# Side-chain replacements in a nanobody against RP812

The target is the uncharacterized protein RP812 from Rickettsia prowazekii.

Target sequence: MAISAEELEKILKKSFPSSVIKITDLVGDQDHYALEISDAQFNGLSLINQHKLVKNALSEILNKKLHSISIKTISIP

Starting nanobody, numbered sequentially rather than by an antibody scheme: EVQVVESGGGLVQPGGSLRLSCAASGFTSNGDDSLIAWYRQAPGNQHERVAIIDSDNDTHYPDSVKGRFTISRDNAKNTGYLQMNSLKSEDTAVYYCARILFDYETFKAYFYWGQGTQVTVSS

Folding the sequences together gives this model.
Amino acid sequence: MAISAEELEKILKKSFPSSVIKITDLVGDQDHYALEISDAQFNGLSLINQHKLVKNALSEILNKKLHSISIKTISIP
Amino acid sequence: EVQVVESGGGLVQPGGSLRLSCAASGFTSNGDDSLIAWYRQAPGNQHERVAIIDSDNDTHYPDSVKGRFTISRDNAKNTGYLQMNSLKSEDTAVYYCARILFDYETFKAYFYWGQGTQVTVSS
């Protein structure tokens, strides 16, 4: 299964509507992505908890439509 | 700077097995974060990816090789492997290893390719 970068961004925008999102399809297969996401919801959270928020937002597609995502989170002071 | 060298190709009978190796050098501290992929090309065909493994050891295979090929990695040796079982004549191709590094500063993926190793499945 695969998911487009556009669809992936739409899913993330549901949980992070004001976020700034950068997505790259690493190998052109719509299944291996790198993600950079900036959002105020990350403020005051540990790196682990910031990543948990992102993974929770993607929970319905992880290990189904999406096998690999490298995540970088950025807090907004 | 980054170099990738495949090995382990050769001639094998149908139903046989081969193990390919993908040794890399010249990585700094980010080699463990790379993806490793194997591609093959037979004459007259486009490149086909036959296996990929990410830094968390998640793997993916196309239906043409699923259940027969297994990709793995040994980060201590900076080496990837492709175990090929139950080989068929249609698996005959040049096999290429790619290392894919993502750079968050440029926001680009960079591919580093070996020169290929020939696999021939023939009686």

All structures and effects on binding described here are computed predictions, not laboratory measurements.

## CDR3 and the target's strands

The first mutant, Tyr104→Trp in the binder's CDR3, is predicted to improve on the affinity of the starting design. Tyr104 rests against target Glu36 and Lys72 and hydrogen-bonds to both the backbone and the side chain of target Ser70. Tryptophan gives up those hydrogen bonds but covers a broader stretch of the target's strands: Ala34, Leu35, Glu36, Ser70, Ile71 and Lys72. The surface buried under the larger indole ring probably outweighs the lost polar interactions. Trp104 is carried forward, and this mutant becomes the running best.

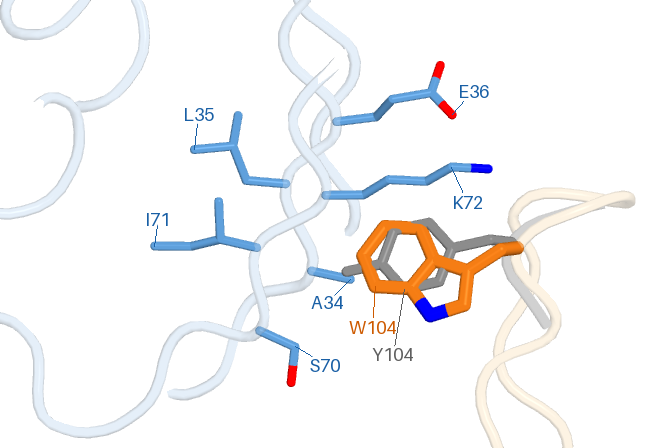
Tyr104→Trp beside target Ala34, Leu35, Glu36, Ser70, Ile71 and Lys72, with the old side chain in gray, the new one in orange and the target's residues in blue. In every panel, a dashed line is a polar contact in that particular model; the text goes by what most predictions agree on, which may be fewer bonds.

## The CDR1 loop

The binder's Leu35→Phe mutant should bind far less avidly than the running best. Binder Leu35 fits against target Leu26 and His32, whereas with phenylalanine the nanobody cannot be placed reliably on the target, so there are no new contacts to interpret. Both side chains are hydrophobic, which suggests a problem of size or shape: a rigid ring may not fit where the branched leucine does. Leucine stays.

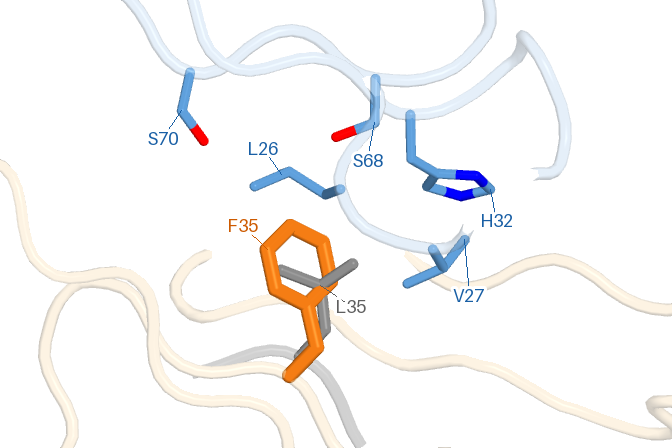
The binder's Leu35→Phe replacement, with target Leu26, Val27, His32, Ser68 and Ser70.

With Asp32→Gly introduced into CDR1, the predicted affinity holds steady. Neither residue makes a lasting contact with the target, although binder Arg49, in the framework, gains packing against target Asp29. The side chain at binder position 32 appears to contribute little, and the replacement is not kept.

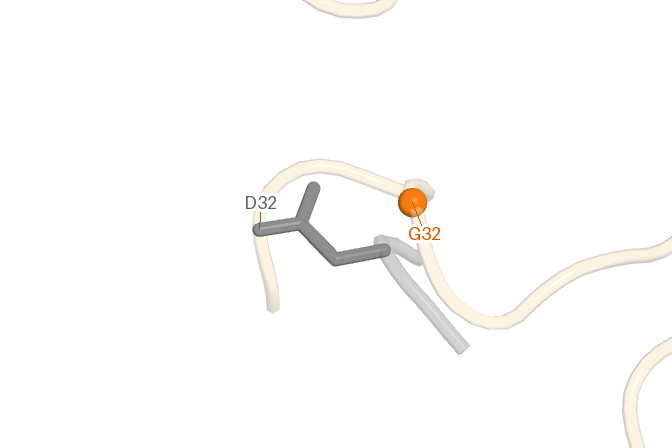
The binder's Asp32→Gly replacement, with no target residue near enough to be drawn.

## Around the target's Leu26 and Val27 loop

If the binder undergoes Phe111→Asp in CDR3, its complex is expected to form about as readily as before. Phe111 touches target Val27, while aspartate finds no steady partner. Binder Leu35 also loses touch with target His32, and binder Ala109 with target Leu26. Tolerance of so drastic a change, from an aromatic ring to a small acid, suggests that position 111 is peripheral. A contact seen in a structure need not be an important one. The running best retains Phe111.

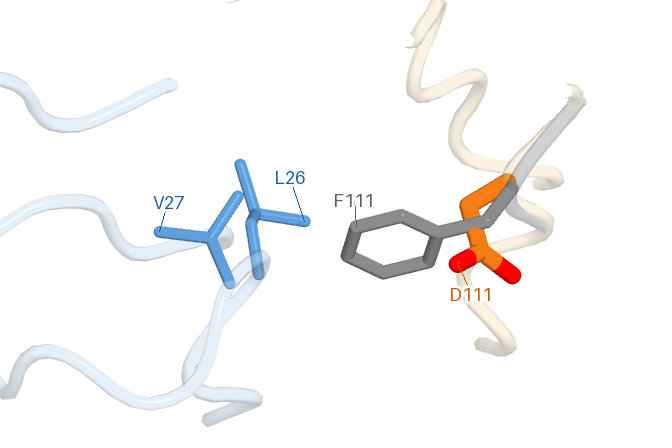
The binder's Phe111→Asp replacement, with target Leu26 and Val27.

For Ala109→His, also in CDR3, the prediction is a decline in affinity from the running best. Both side chains meet target Leu26. Elsewhere, binder Trp104 loses contact with target Glu36, while binder Arg49 and Phe107 gain packing on target Asp29 and Leu35, respectively. These small shifts offer no clear cause, but a bulky, polar imidazole may be a poor neighbor for the hydrocarbon side chain of target Leu26. Histidine is set aside.

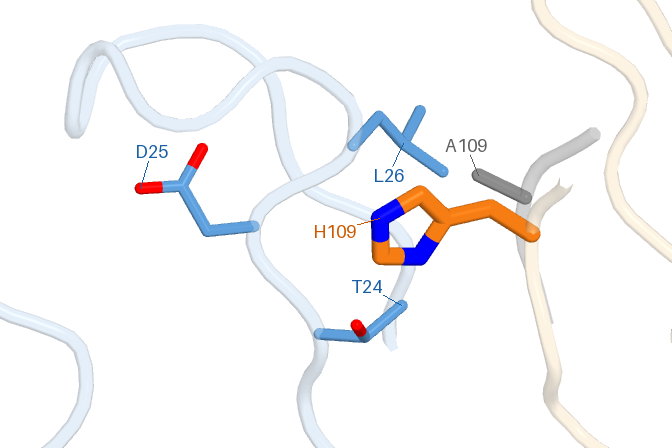
The binder's Ala109→His replacement, with target Thr24, Asp25 and Leu26.

The Ile52→Asn/Phe111→Leu mutant should bind much less avidly than the running best. Beforehand, Ile52 in CDR2 lies against target Val27 and His32, and binder Phe111 shares that valine. Afterward, no trustworthy binding arrangement emerges. Since position 111 tolerates aspartate, suspicion falls on the polar asparagine, whose amide would be costly to bury against a valine. It is not tested alone, however, so the blame remains an inference. Neither replacement is kept.

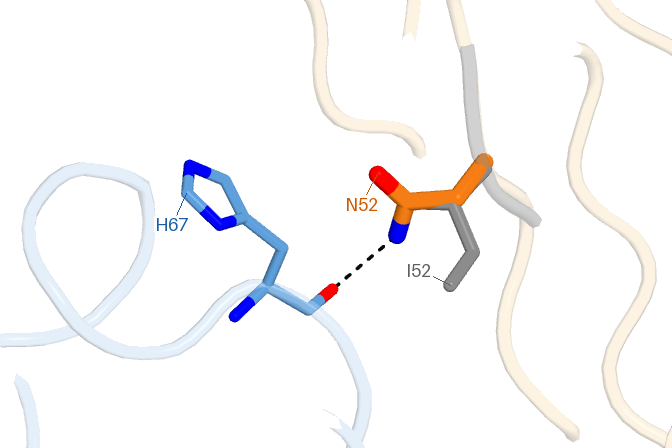
Ile52→Asn with target His67, the old binder superimposed on the new pose.

## Beside the target's Ser68 and Ser70

With Asp54→Ser introduced into CDR2, the modelled affinity is essentially unchanged. Asp54 sits against target Ser68 and hydrogen-bonds to it, whereas the shorter serine only grazes it. Contacts also lapse between binder Leu35 and target His32, and between binder Trp104 and target Glu36. The hydrogen bond may be worth little because water can satisfy the same groups. Asp54 remains.

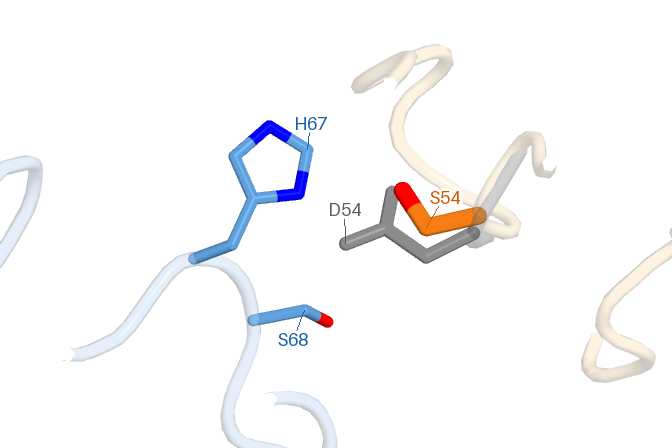
The binder's Asp54→Ser replacement, with target His67 and Ser68.

If the binder undergoes Asp33→Ile/Ala109→Val, its complex is predicted to form slightly more readily. Asp33 in CDR1 has no persistent contact, but isoleucine reaches target Ala34 and Ser70. Val109 meets target Leu26 as alanine does, and binder Phe107 loses its contacts with target Ile23 and Thr24. Both replacements add nonpolar surface at the interface, which plausibly explains the small gain, though their shares cannot be separated. Ile33 and Val109 join Trp104 in the running best.

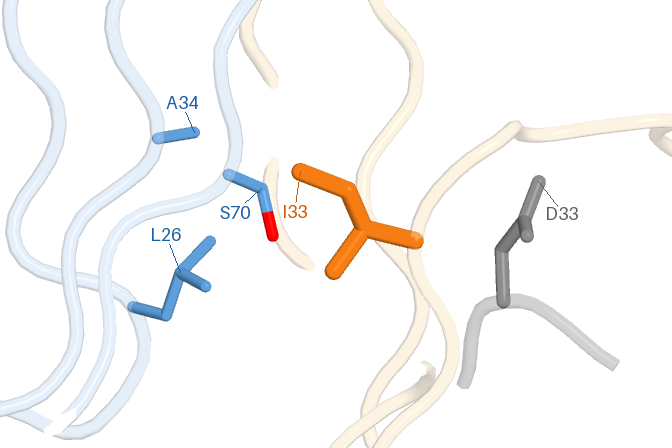
The binder's Asp33→Ile replacement, with target Leu26, Ala34 and Ser70.

## The hydrophobic patch shared by the CDRs

The predicted effect of Ile33→Tyr/Leu35→Val, both in CDR1, is a drop in affinity from the running best. Tyrosine keeps the contact with target Ser70 but trades target Ala34 for Leu26. Valine, shorter than leucine, no longer holds target Leu26 or His32. Binder Ile52 and Ile100 both let go of target Val27, although binder Phe107 regains target Ile23 and Thr24. Looser packing around the target's hydrophobic loop is a likely cause, but either replacement could be responsible, and both are dropped.

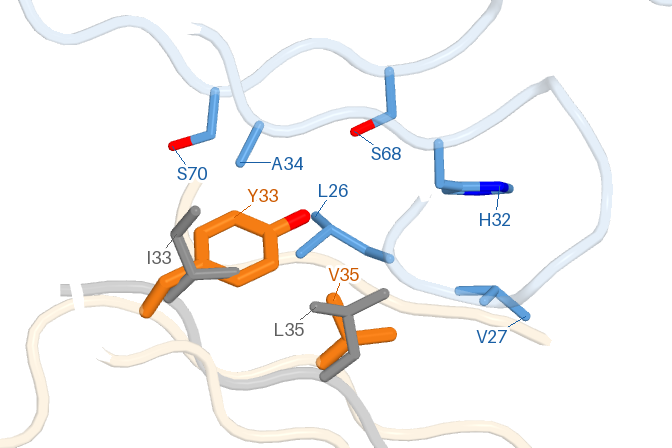
The binder's Ile33→Tyr/Leu35→Val replacements, with target Leu26, Val27, His32, Ala34, Ser68 and Ser70.

The Ile100→Leu mutant, altered in CDR3, is expected to bind less avidly than the running best. Isoleucine touches target Val27, and leucine reaches target Leu26 as well. Meanwhile binder Leu35 loses its own contact with Leu26, and binder Phe107 again picks up target Ile23 and Thr24. The two isomers differ only in where they branch, so shape seems to matter here: leucine may gain its new contact by displacing a neighbor. Ile100 is retained.

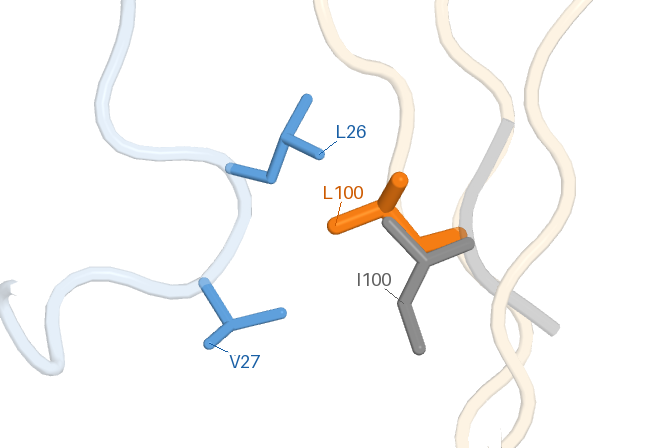
The binder's Ile100→Leu replacement, with target Leu26 and Val27.

With Leu35→Trp/Trp104→Tyr introduced into the binder, the computed affinity falls. Trp35 adds target Val27 to the Leu26 and His32 contacts that leucine makes, but Tyr104 keeps only target Ser70 from the broad footprint of the indole. The nanobody also shifts on the target. Its Arg49 exchanges a salt bridge with target Asp29 for a hydrogen bond to the backbone of target Val27, and its Asp54 hydrogen-bonds to target His32 while approaching the like charge of target Asp31. Binder Ile33 parts from target Ser70, and binder Ile52 from target His32.

The earlier comparison of tyrosine with tryptophan suggests that position 104 accounts for some of the loss, and bulk at binder position 35 may add to it. The running best is unchanged.

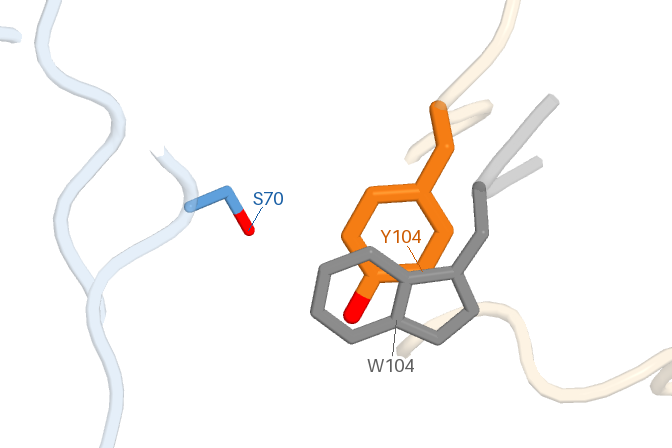
Trp104→Tyr with target Ser70, the old binder superimposed on the new pose.

## Near the target's Lys22, Glu36 and His67

If the binder undergoes Phe107→Gln in CDR3, the modelled complex forms about as readily as that of the running best. The phenyl ring lies against target Lys22 and Glu36. Glutamine keeps the lysine contact and hydrogen-bonds to the glutamate, so a polar interaction appears to compensate for lost packing on this charged part of the strands. With no advantage to the exchange, Phe107 stays.

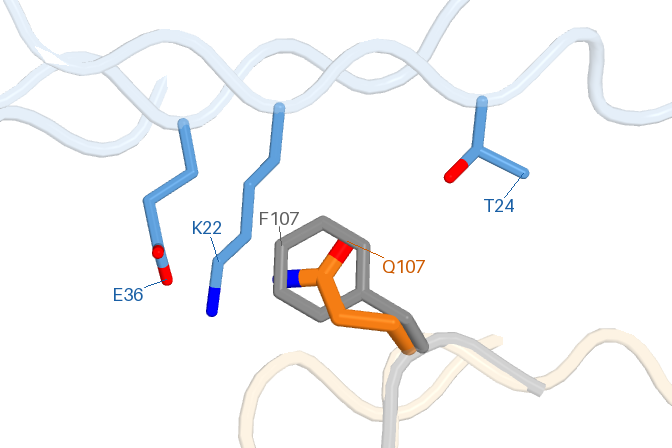
The binder's Phe107→Gln replacement, with target Lys22, Thr24 and Glu36.

For Asp58→Asn in CDR2, the prediction is an improvement in affinity over the running best. Either residue merely brushes target His67, so the contacts do not explain the result. Asparagine preserves the shape of aspartate while removing its charge, and a less negative CDR2 might suit a site that includes target Asp29 and Asp31. That idea is tentative, since removing the charge at binder position 54 brings no gain. Asn58 is carried forward.

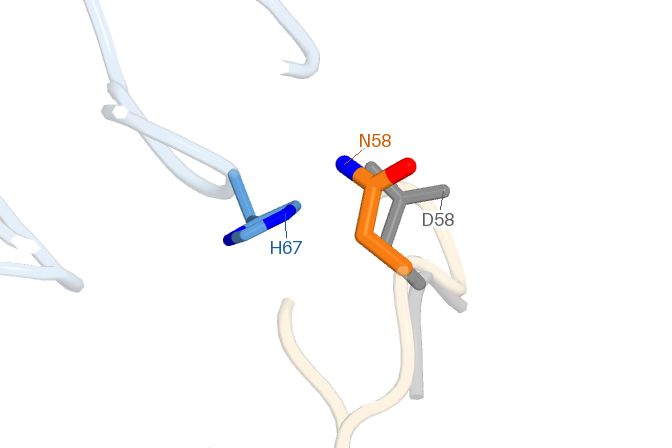
The binder's Asp58→Asn replacement, with target His67.

The Trp104→Ile/Phe107→Arg mutant is predicted to bind far less avidly than the running best. Binder Trp104 spans the target's strands from Ala34 to Glu36 and from Ser70 to Lys72, with binder Phe107 alongside on target Lys22 and Glu36. Once both are replaced, the position of the nanobody is too uncertain to assign contacts. Isoleucine probably cannot cover the same area as an indole, and arginine might be repelled by target Lys22, but neither effect is isolated. Both replacements are discarded.

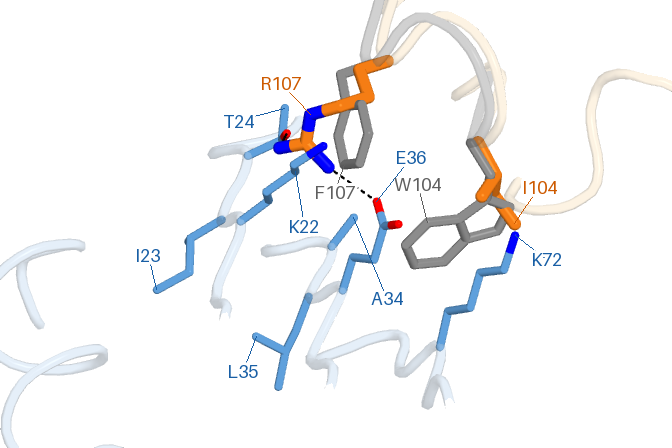
The binder's Trp104→Ile/Phe107→Arg replacements, with target Lys22, Ile23, Thr24, Ala34, Leu35, Glu36 and Lys72.

## The interface as a whole

The highest-ranked design of the series differs from the start by Asp33→Ile/Asp58→Asn/Tyr104→Trp/Ala109→Val. It is predicted to bind far better than the starting nanobody, and its interface is modelled with moderate confidence.

Final sequence: EVQVVESGGGLVQPGGSLRLSCAASGFTSNGDISLIAWYRQAPGNQHERVAIIDSDNNTHYPDSVKGRFTISRDNAKNTGYLQMNSLKSEDTAVYYCARILFDWETFKVYFYWGQGTQVTVSS

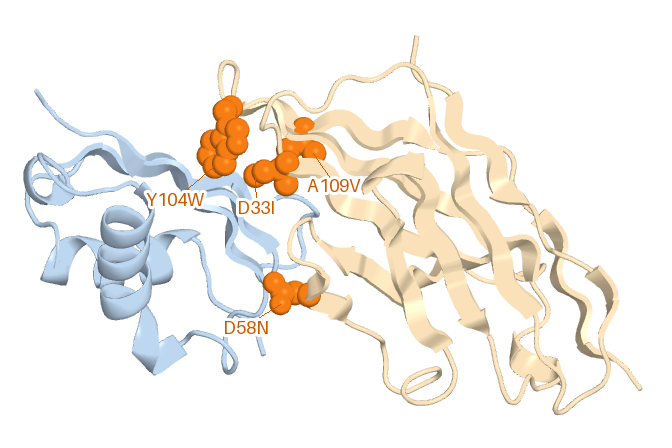
The whole final complex, with the target in pale blue, the binder in pale orange and the side chains that differ from the start as orange spheres.

The predictions favor a binder that covers the target's strands with a broad aromatic ring and surrounds its hydrophobic loop with closely fitting aliphatic side chains. On the strands, tryptophan is the preferred residue at binder position 104. Binder Phe102, which is never varied, lies on target Thr24, Leu26 and Ala34. Around target Leu26, Val27 and His32, the favored binder residues are Leu35, Ile52 and Ile100, with modest help from Ile33 and Val109 as a pair. Neutral asparagine is preferred to aspartate at binder position 58, and binder Arg49 forms a salt bridge with target Asp29 whose worth is not tested separately.

Binder positions 32, 54, 107 and 111 each tolerate the single replacement tried there. The predictions argue against phenylalanine at binder position 35, leucine at 100, histidine at 109 and a smaller side chain at 104. Less directly, through paired replacements, they also caution against valine or tryptophan at 35 and a polar residue at 52. Around the target's loop, hydrophobicity alone appears insufficient, and the side chain must also have a suitable size and branching.